User: The target is a SnoaL-like domain protein from Thermaceae.

Target sequence: MNLPPQETLVRELFGAFAGHDLATLQILLSPAFVLHVPDHLPCAGSYRGWEGVLRFWREMAHQGKSALEAEIQRVLTGPDYAAVLANDHTEPGKSRVVYVLRLEEGRVAECWMHT

Starting minibinder: SEKERRARLVKLYWEPAEILKIAIKALDKGVKSGKLSKKKARKKYKKLIKIYNKKLKNPKVPKEVKKEFRKQKKKVKRLLKAL

Predicted complex (target, then binder):
């Protein structure tokens, strides 16, 4: 049996986030999923589970930044982690971002945004 | 139960619809205030239309939520034309 490539999982995740596709995210994310946004950004904090995803989307929506702002340049994969090099057009002057994703049993368990 | 199934359905589809409505209002405010360029607004409105098109083609989306997505899509199209 061929497992789906970890890069496919990551690209599907980013598409579902951009598309506000919560149903797909519930398939791709661990139940204990956490998104970590660094302290120097306006939406700094930890967003836990699907309720956290909704809160994150709401925060971004108030700023008019809810649509496809991250443009993937590279996906680097290992057995338990992936790194995504992306261009983020959410903020002027912050065009490069790295996402580190912890993968667990074919799902995404954590994501750290680094700028 | 049917109550639990309905609640999950609301969270899966309706809450994203409410969030996208907030985004439309924020984009419109940004354009009218001059804080968001017409070029950037055009890109964002076109991305929203693409999102609505995909949701409207999805048979799992409930009919009442599709009705809301059609309303929001129509509003975004009007805002895009007005740029």
């Amino acid at each position: 049996m061929n497992l789906p490539p970890q890069e496919t999982l990551v690209r599907e995740l980013f598409g579902a986030f951009a598309g506000h596709d919560l149903a797909t995210l519930q398939i791709l994310l661990s139940p204990a999923f956490v998104l970590h946004v660094p302290d120097h950004l306006p939406c700094a904090g930890s967003y836990r589970g699907w309720e956290g995803v909704l809160r994150f989307w709401r925060e971004m929506a108030h700023q008019g930044k809810s649509a496809l702002e991250a443009e993937i340049q590279r996906v680097l994969t290992g057995p338990d982690y992936a790194a995504v090099l992306a261009n983020d057009h959410t903020e002027p002057g912050k065009s490069r971002v790295v996402y580190v994703l912890r993968l667990e049993e074919g799902r995404v368990a954590e994501c750290w945004m680094h700028t | 139960s049917e109550k639990e199934r309905r609640a999950r359905l609301v969270k899966l589809y309706w809450e994203p619809a409410e969030i996208l409505k907030i985004a439309i209002k924020a984009l419109d405010k940004g354009v009218k205030s001059g804080k968001l360029s017409k070029k950037k607004a055009r890109k964002k409105y076109k991305k929203l239309i693409k999102i609505y098109n995909k949701k409207l083609k999805n048979p799992k989306v409930p009919k009442e939520v599709k009705k809301e997505f059609r309303k929001q899509k129509k509003k975004v199209k009007r805002l895009l034309k007005a740029l």

Model: The structures here, like every verdict on whether binding rises, falls or holds, are computed rather than measured.

User: Which word fits the predicted binding of the binder's Glu15→Asp mutant, stronger or weaker?

Model: Neither; about equal. Both side chains reach target Leu54 from the binder's first helix, so the shorter acid seems sufficient. The starting design remains the reference, the best so far, on which each mutant is built.

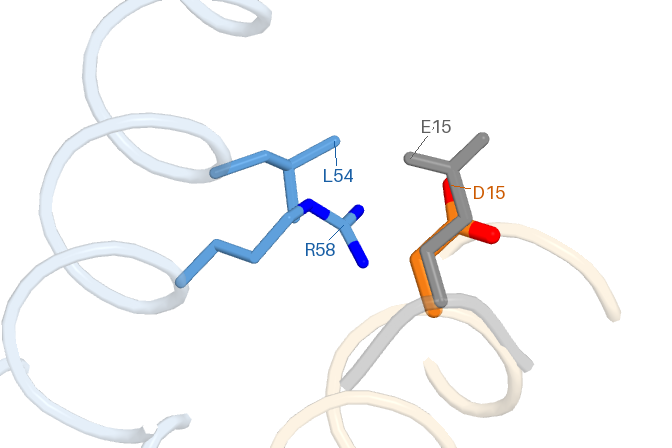
Glu15→Asp beside target Leu54 and Arg58, with the old side chain gray, the new one orange and target residues blue. Only one of the repeated predictions is pictured each time, with dashes for its possible hydrogen bonds; the description keeps to bonds found in a majority of the models.

User: Does Lys44→Ile affect binding?

Model: It seems to: predicted binding improves. This second-helix position trades a salt bridge with target Glu69 for nonpolar contact with Leu68, while binder Pro16 and Leu48 newly meet target Leu54 and Ala67, respectively. The added packing may outweigh the lost charge pair. This mutant becomes the reference.

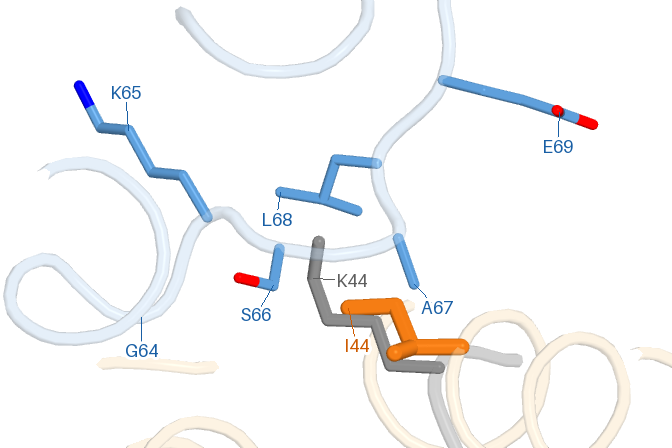
Lys44→Ile beside the target stretch from Gly64 to Glu69.

User: If we make Lys47→Glu, do we lose affinity?

Model: Yes, predicted affinity falls sharply. In the reference, second-helix Lys47 lies against target Glu69 and forms a salt bridge with it. The mutant cannot be placed reliably, plausibly because the acids repel.

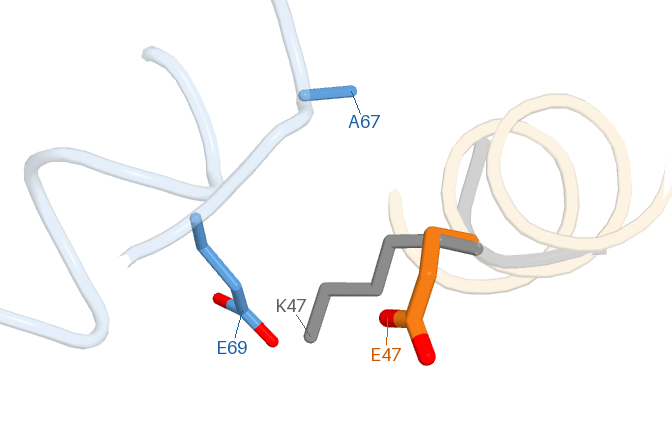
Lys47→Glu overlaid on the reference pose, near target Ala67 and Glu69.

User: Is Ile19→Tyr likely to make the binder stickier?

Model: No, it is predicted to be far less sticky. First-helix Ile19 nestles against target Leu54, Trp57 and Arg58. No dependable binding arrangement emerges with tyrosine, whose ring may be too bulky there.

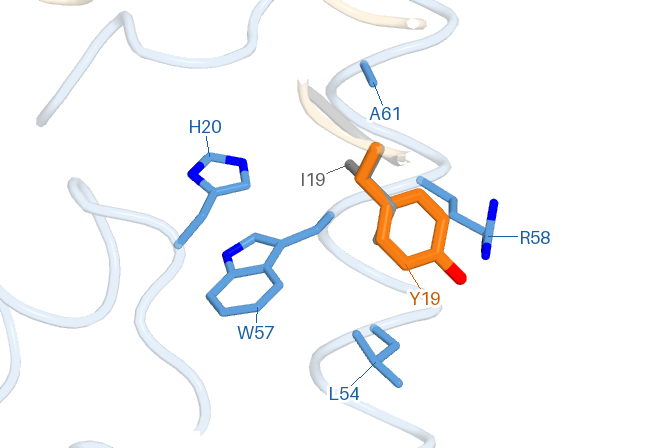
Ile19→Tyr overlaid on the reference pose, near target Leu54, Trp57 and Arg58.

User: I need a binder at least as good as the reference. Does Ile22→Val clear that bar?

Model: No, it is predicted to fall far short. First-helix Ile22 meets target Ala61 and His62, whereas valine makes no lasting contact. The binder shifts, and its Ile19, Ala23 and Leu48 lose target Leu54, Ala61 and Ala67, respectively. Isoleucine's extra carbon may help seat the helix.

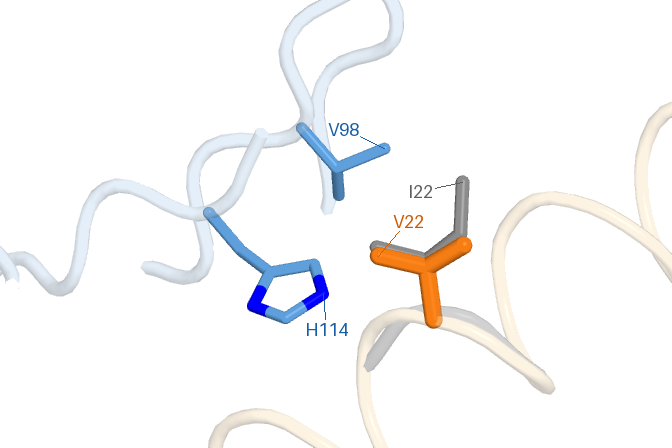
Ile22→Val with the reference binder overlaid on the new pose, alongside target Val98 and His114.

User: In your view, does Leu12→Tyr make the binder stick better?

Model: No, it makes predicted binding much worse. Leu12, in the first helix, rests against target Leu22, Ala23 and Gln26. The mutant's placement is uncertain, suggesting that this patch accommodates leucine better than a large ring.

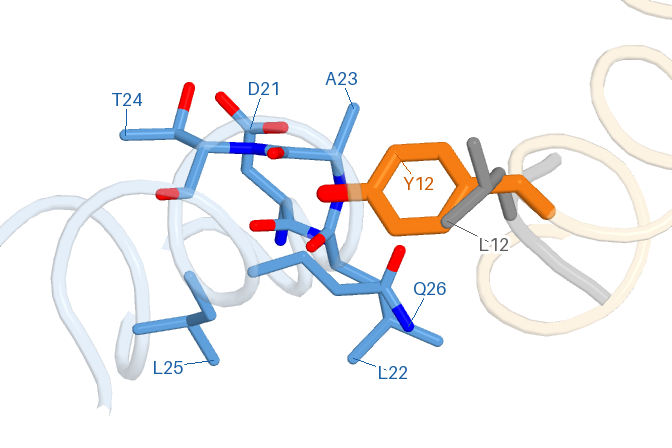
Leu12→Tyr overlaid on the reference pose, near target Leu22, Ala23 and Gln26.

User: Is binding stronger or weaker with Ala23→Tyr in the binder?

Model: Stronger, as predicted. This first-helix alanine touches only target Ala61. Tyrosine keeps that contact, extends along Gly64, Lys65, Ser66 and Leu68, and hydrogen-bonds to Glu69, apparently filling unused space. Binder Lys40 and Lys47 gain hydrogen bonds to the target backbone at His89 and Leu68, respectively. Binder Ile44 moves from target Leu68 to Glu69, while binder Tyr13 and Leu48 let go of target Ala23 and Ala67. This mutant becomes the reference.

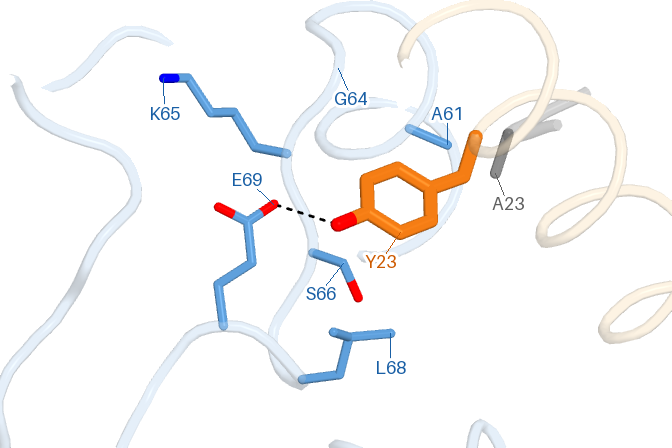
Ala23→Tyr beside target Ala61, Gly64, Lys65, Ser66, Leu68 and Glu69.

User: Tell me whether Lys47→Arg affects binding.

Model: It doesn't appear to in the predictions. Arginine keeps the packing and backbone hydrogen bond at target Leu68. It loses lysine's salt bridge, now with Glu71, but bonds to the backbone of Ala70, which may compensate. The reference keeps lysine.

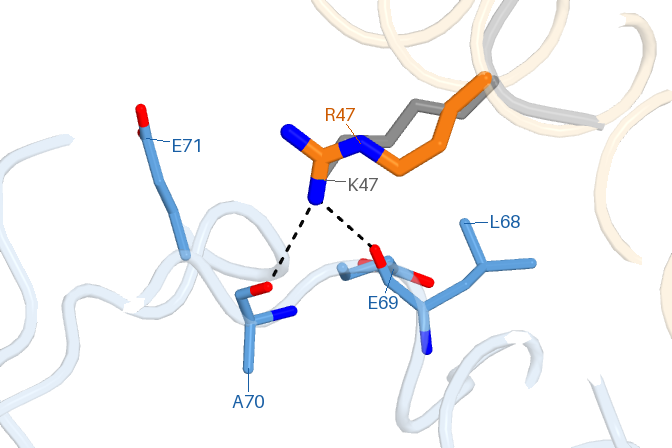
Lys47→Arg beside target Leu68, Glu69, Ala70 and Glu71.

User: Does Lys11→Leu cost us affinity?

Model: Yes, computed affinity drops steeply. First-helix Lys11 lies against target Trp50, and the mutant finds no convincing fit. Lysine's reach or charge may suit that aromatic ring, but this contact alone hardly explains so large a loss.

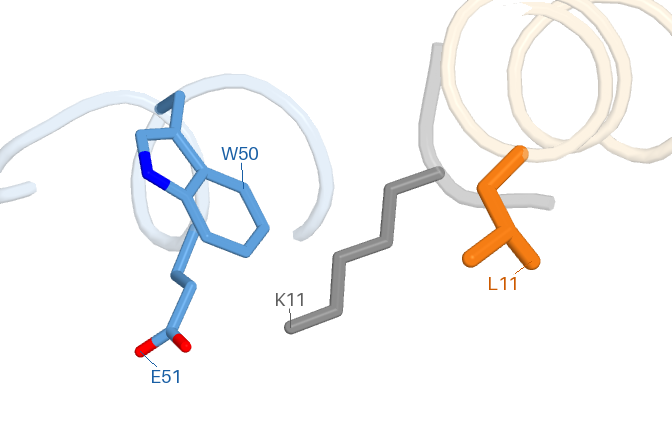
Lys11→Leu overlaid on the reference pose, near target Trp50 and Glu51.

User: Would Lys47→Phe make the binder stickier?

Model: No, it is expected to be much less sticky, with no reliable placement. A phenyl ring can neither hydrogen-bond to the backbone of target Leu68 nor pair with Glu71. Together with the glutamate and arginine mutants, this suggests position 47 needs a positive hydrogen-bond donor.

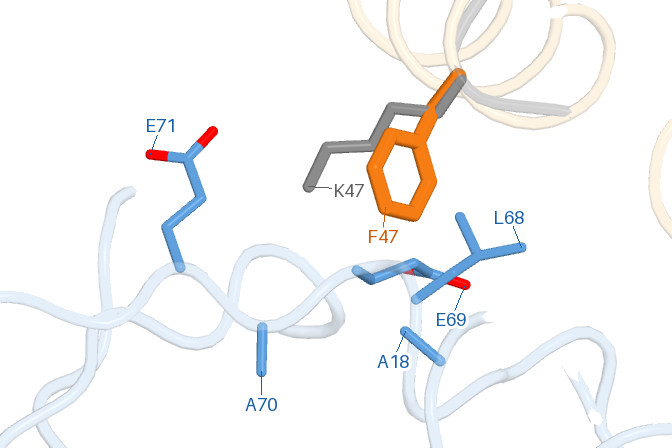
Lys47→Phe overlaid on the reference pose, near target Leu68, Glu69 and Glu71.

User: Is Glu18→Ser at least as good as the reference?

Model: Yes, it roughly matches it in predicted binding. First-helix Glu18 only grazes target Arg58, and serine has no consistent partner, so there seems little to lose. The reference is unchanged.

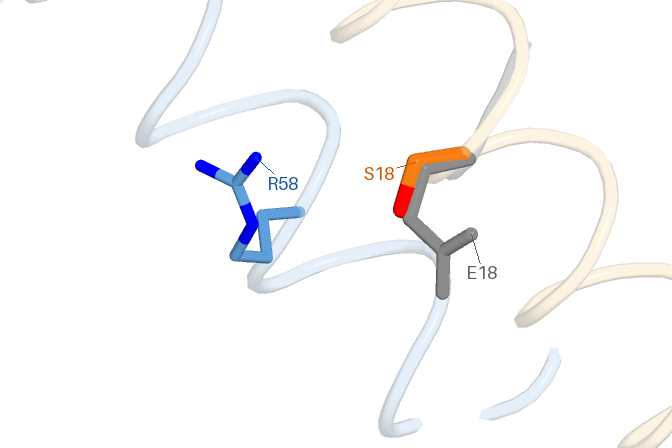
Glu18→Ser near target Arg58.

User: What about Lys40→Arg: does it improve binding?

Model: No, modelled binding stays roughly where it was. Both second-helix side chains form a salt bridge with target Glu69, lie against His89 and bond to its backbone. Arginine loses a backbone bond to Thr90 but also avoids the like charge of target Lys65, perhaps an even trade. Lysine stays.

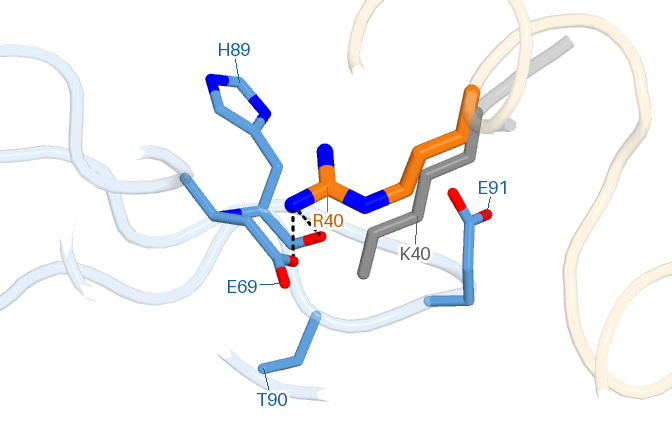
Lys40→Arg beside target Glu69, His89 and Thr90.

User: Pick the word for Lys40→Glu: stronger or weaker?

Model: Weaker, by a wide predicted margin, and the mutant's position on the target is unresolved. Glutamate cannot donate lysine's hydrogen bonds to target His89 and Thr90, and would probably repel Glu69. Since arginine is tolerated, positive charge seems to matter here.

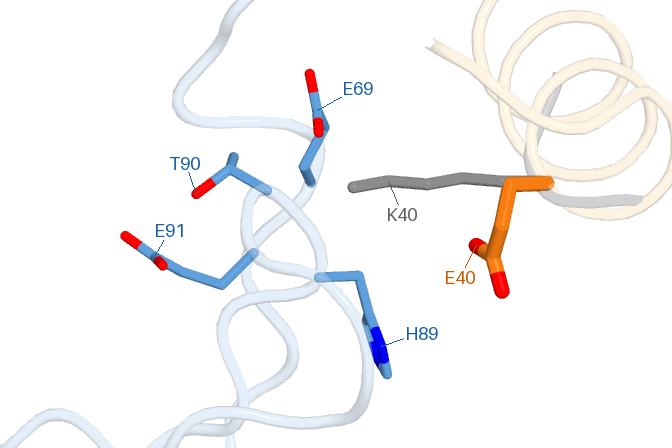
Lys40→Glu overlaid on the reference pose, near target Glu69, His89, Thr90 and Glu91.

User: Does Tyr23→Lys change how well the binder binds?

Model: It seems to: predicted binding weakens. Lysine still touches target Ala61, Gly64 and Lys65, hydrogen-bonds to Ser66 and forms a salt bridge with Glu69, but misses Leu68. Although binder Tyr13 and Leu27 gain contacts, Pro16 loses target Leu54 and Trp57, and Lys40 loses its bond to target His89. The new charge pair apparently cannot replace the ring's broad packing.

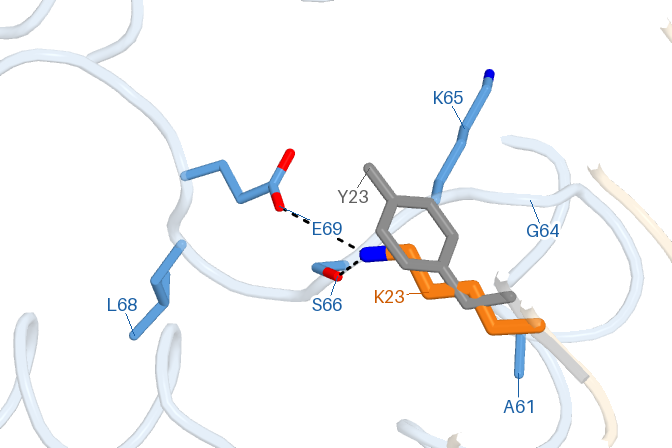
Tyr23→Lys beside target Ala61, Ser66, Leu68 and Glu69.

User: If we make Ile51→Met, do we lose affinity?

Model: No, predicted affinity is kept. This second-helix position retains target Gly19 but loses Leu68. Binder Lys11, Tyr23 and Lys43 also part from target Trp50, Leu68 and Glu71, respectively. The contacts don't explain why this costs so little. The reference keeps isoleucine.

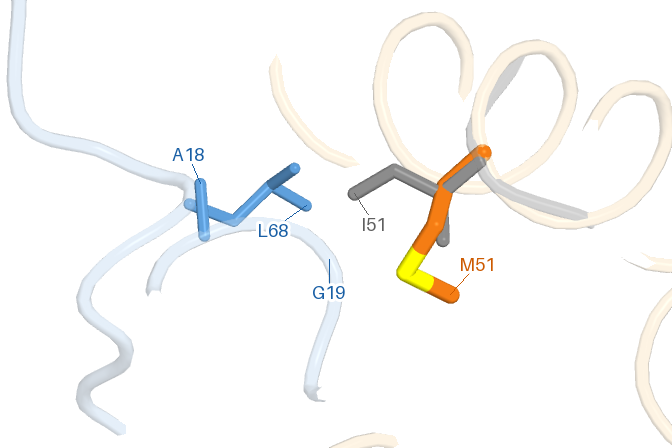
Ile51→Met beside target Ala18, Gly19 and Leu68.

User: Is Ile44→Glu likely to be stickier?

Model: No, it is predicted to be far less sticky. Isoleucine rests against target Glu69, and glutamate, despite a hydrogen bond to Ser66, brings a negative charge close to that acid. Binder Tyr23 loses its hold on target Leu68 and Glu69, and Pro16 loses target Trp57. Repulsion probably unsettles the interface.

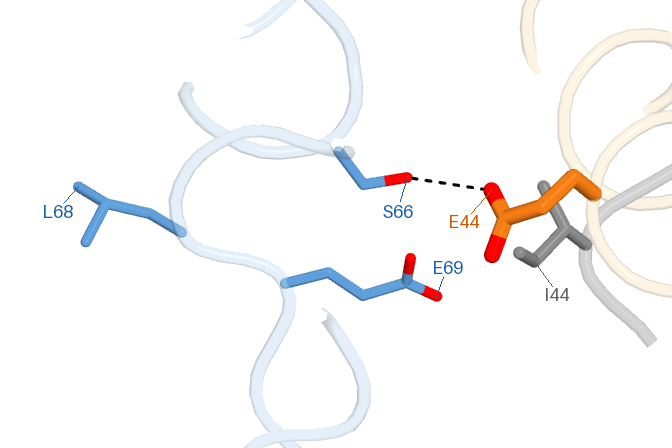
Ile44→Glu beside target Ser66, Leu68 and Glu69.

User: Does Leu27→Val measure up to the reference?

Model: Yes, its computed binding is about equal. First-helix Leu27 merely brushes target Gly64, so valine's lack of a lasting contact seems unimportant. The substitution is not carried forward.

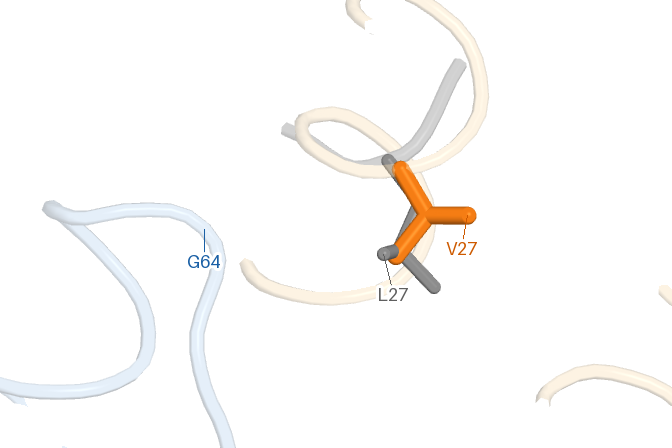
Leu27→Val near target Gly64.

User: Which design is best overall?

Model: The one carrying Lys44→Ile and Ala23→Tyr. It is predicted to bind far better than the starting design, with a confidently modelled interface.

Final sequence: SEKERRARLVKLYWEPAEILKIYIKALDKGVKSGKLSKKKARKIYKKLIKIYNKKLKNPKVPKEVKKEFRKQKKKVKRLLKAL

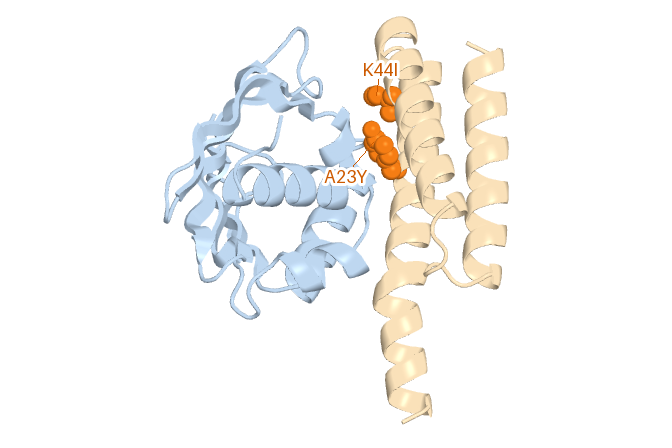
The final complex, with the target pale blue, the binder pale orange and the substituted Tyr23 and Ile44 side chains as orange spheres.

User: What does this target want from a binder?

Model: On the binder's first helix, the predictions favor closely fitting aliphatic side chains: Leu12 against target Leu22, Ala23 and Gln26, Ile19 against Leu54, Trp57 and Arg58, and Ile22 against Ala61 and His62. They also favor Lys11 beside target Trp50, and a tyrosine at 23 stretching from target Ala61 to Glu69.

On the second helix, they favor nonpolar isoleucine at 44, with lysine or arginine at 40 and 47 facing the acidic region around target Glu69 and Glu71 and donating hydrogen bonds to the target backbone. Binder positions 15, 18, 27 and 51 tolerate the substitutions tried.

The predictions argue against glutamate at 40, 44 or 47, tyrosine at 12 or 19, phenylalanine at 47, leucine at 11, lysine at 23, and shortening Ile22 to valine.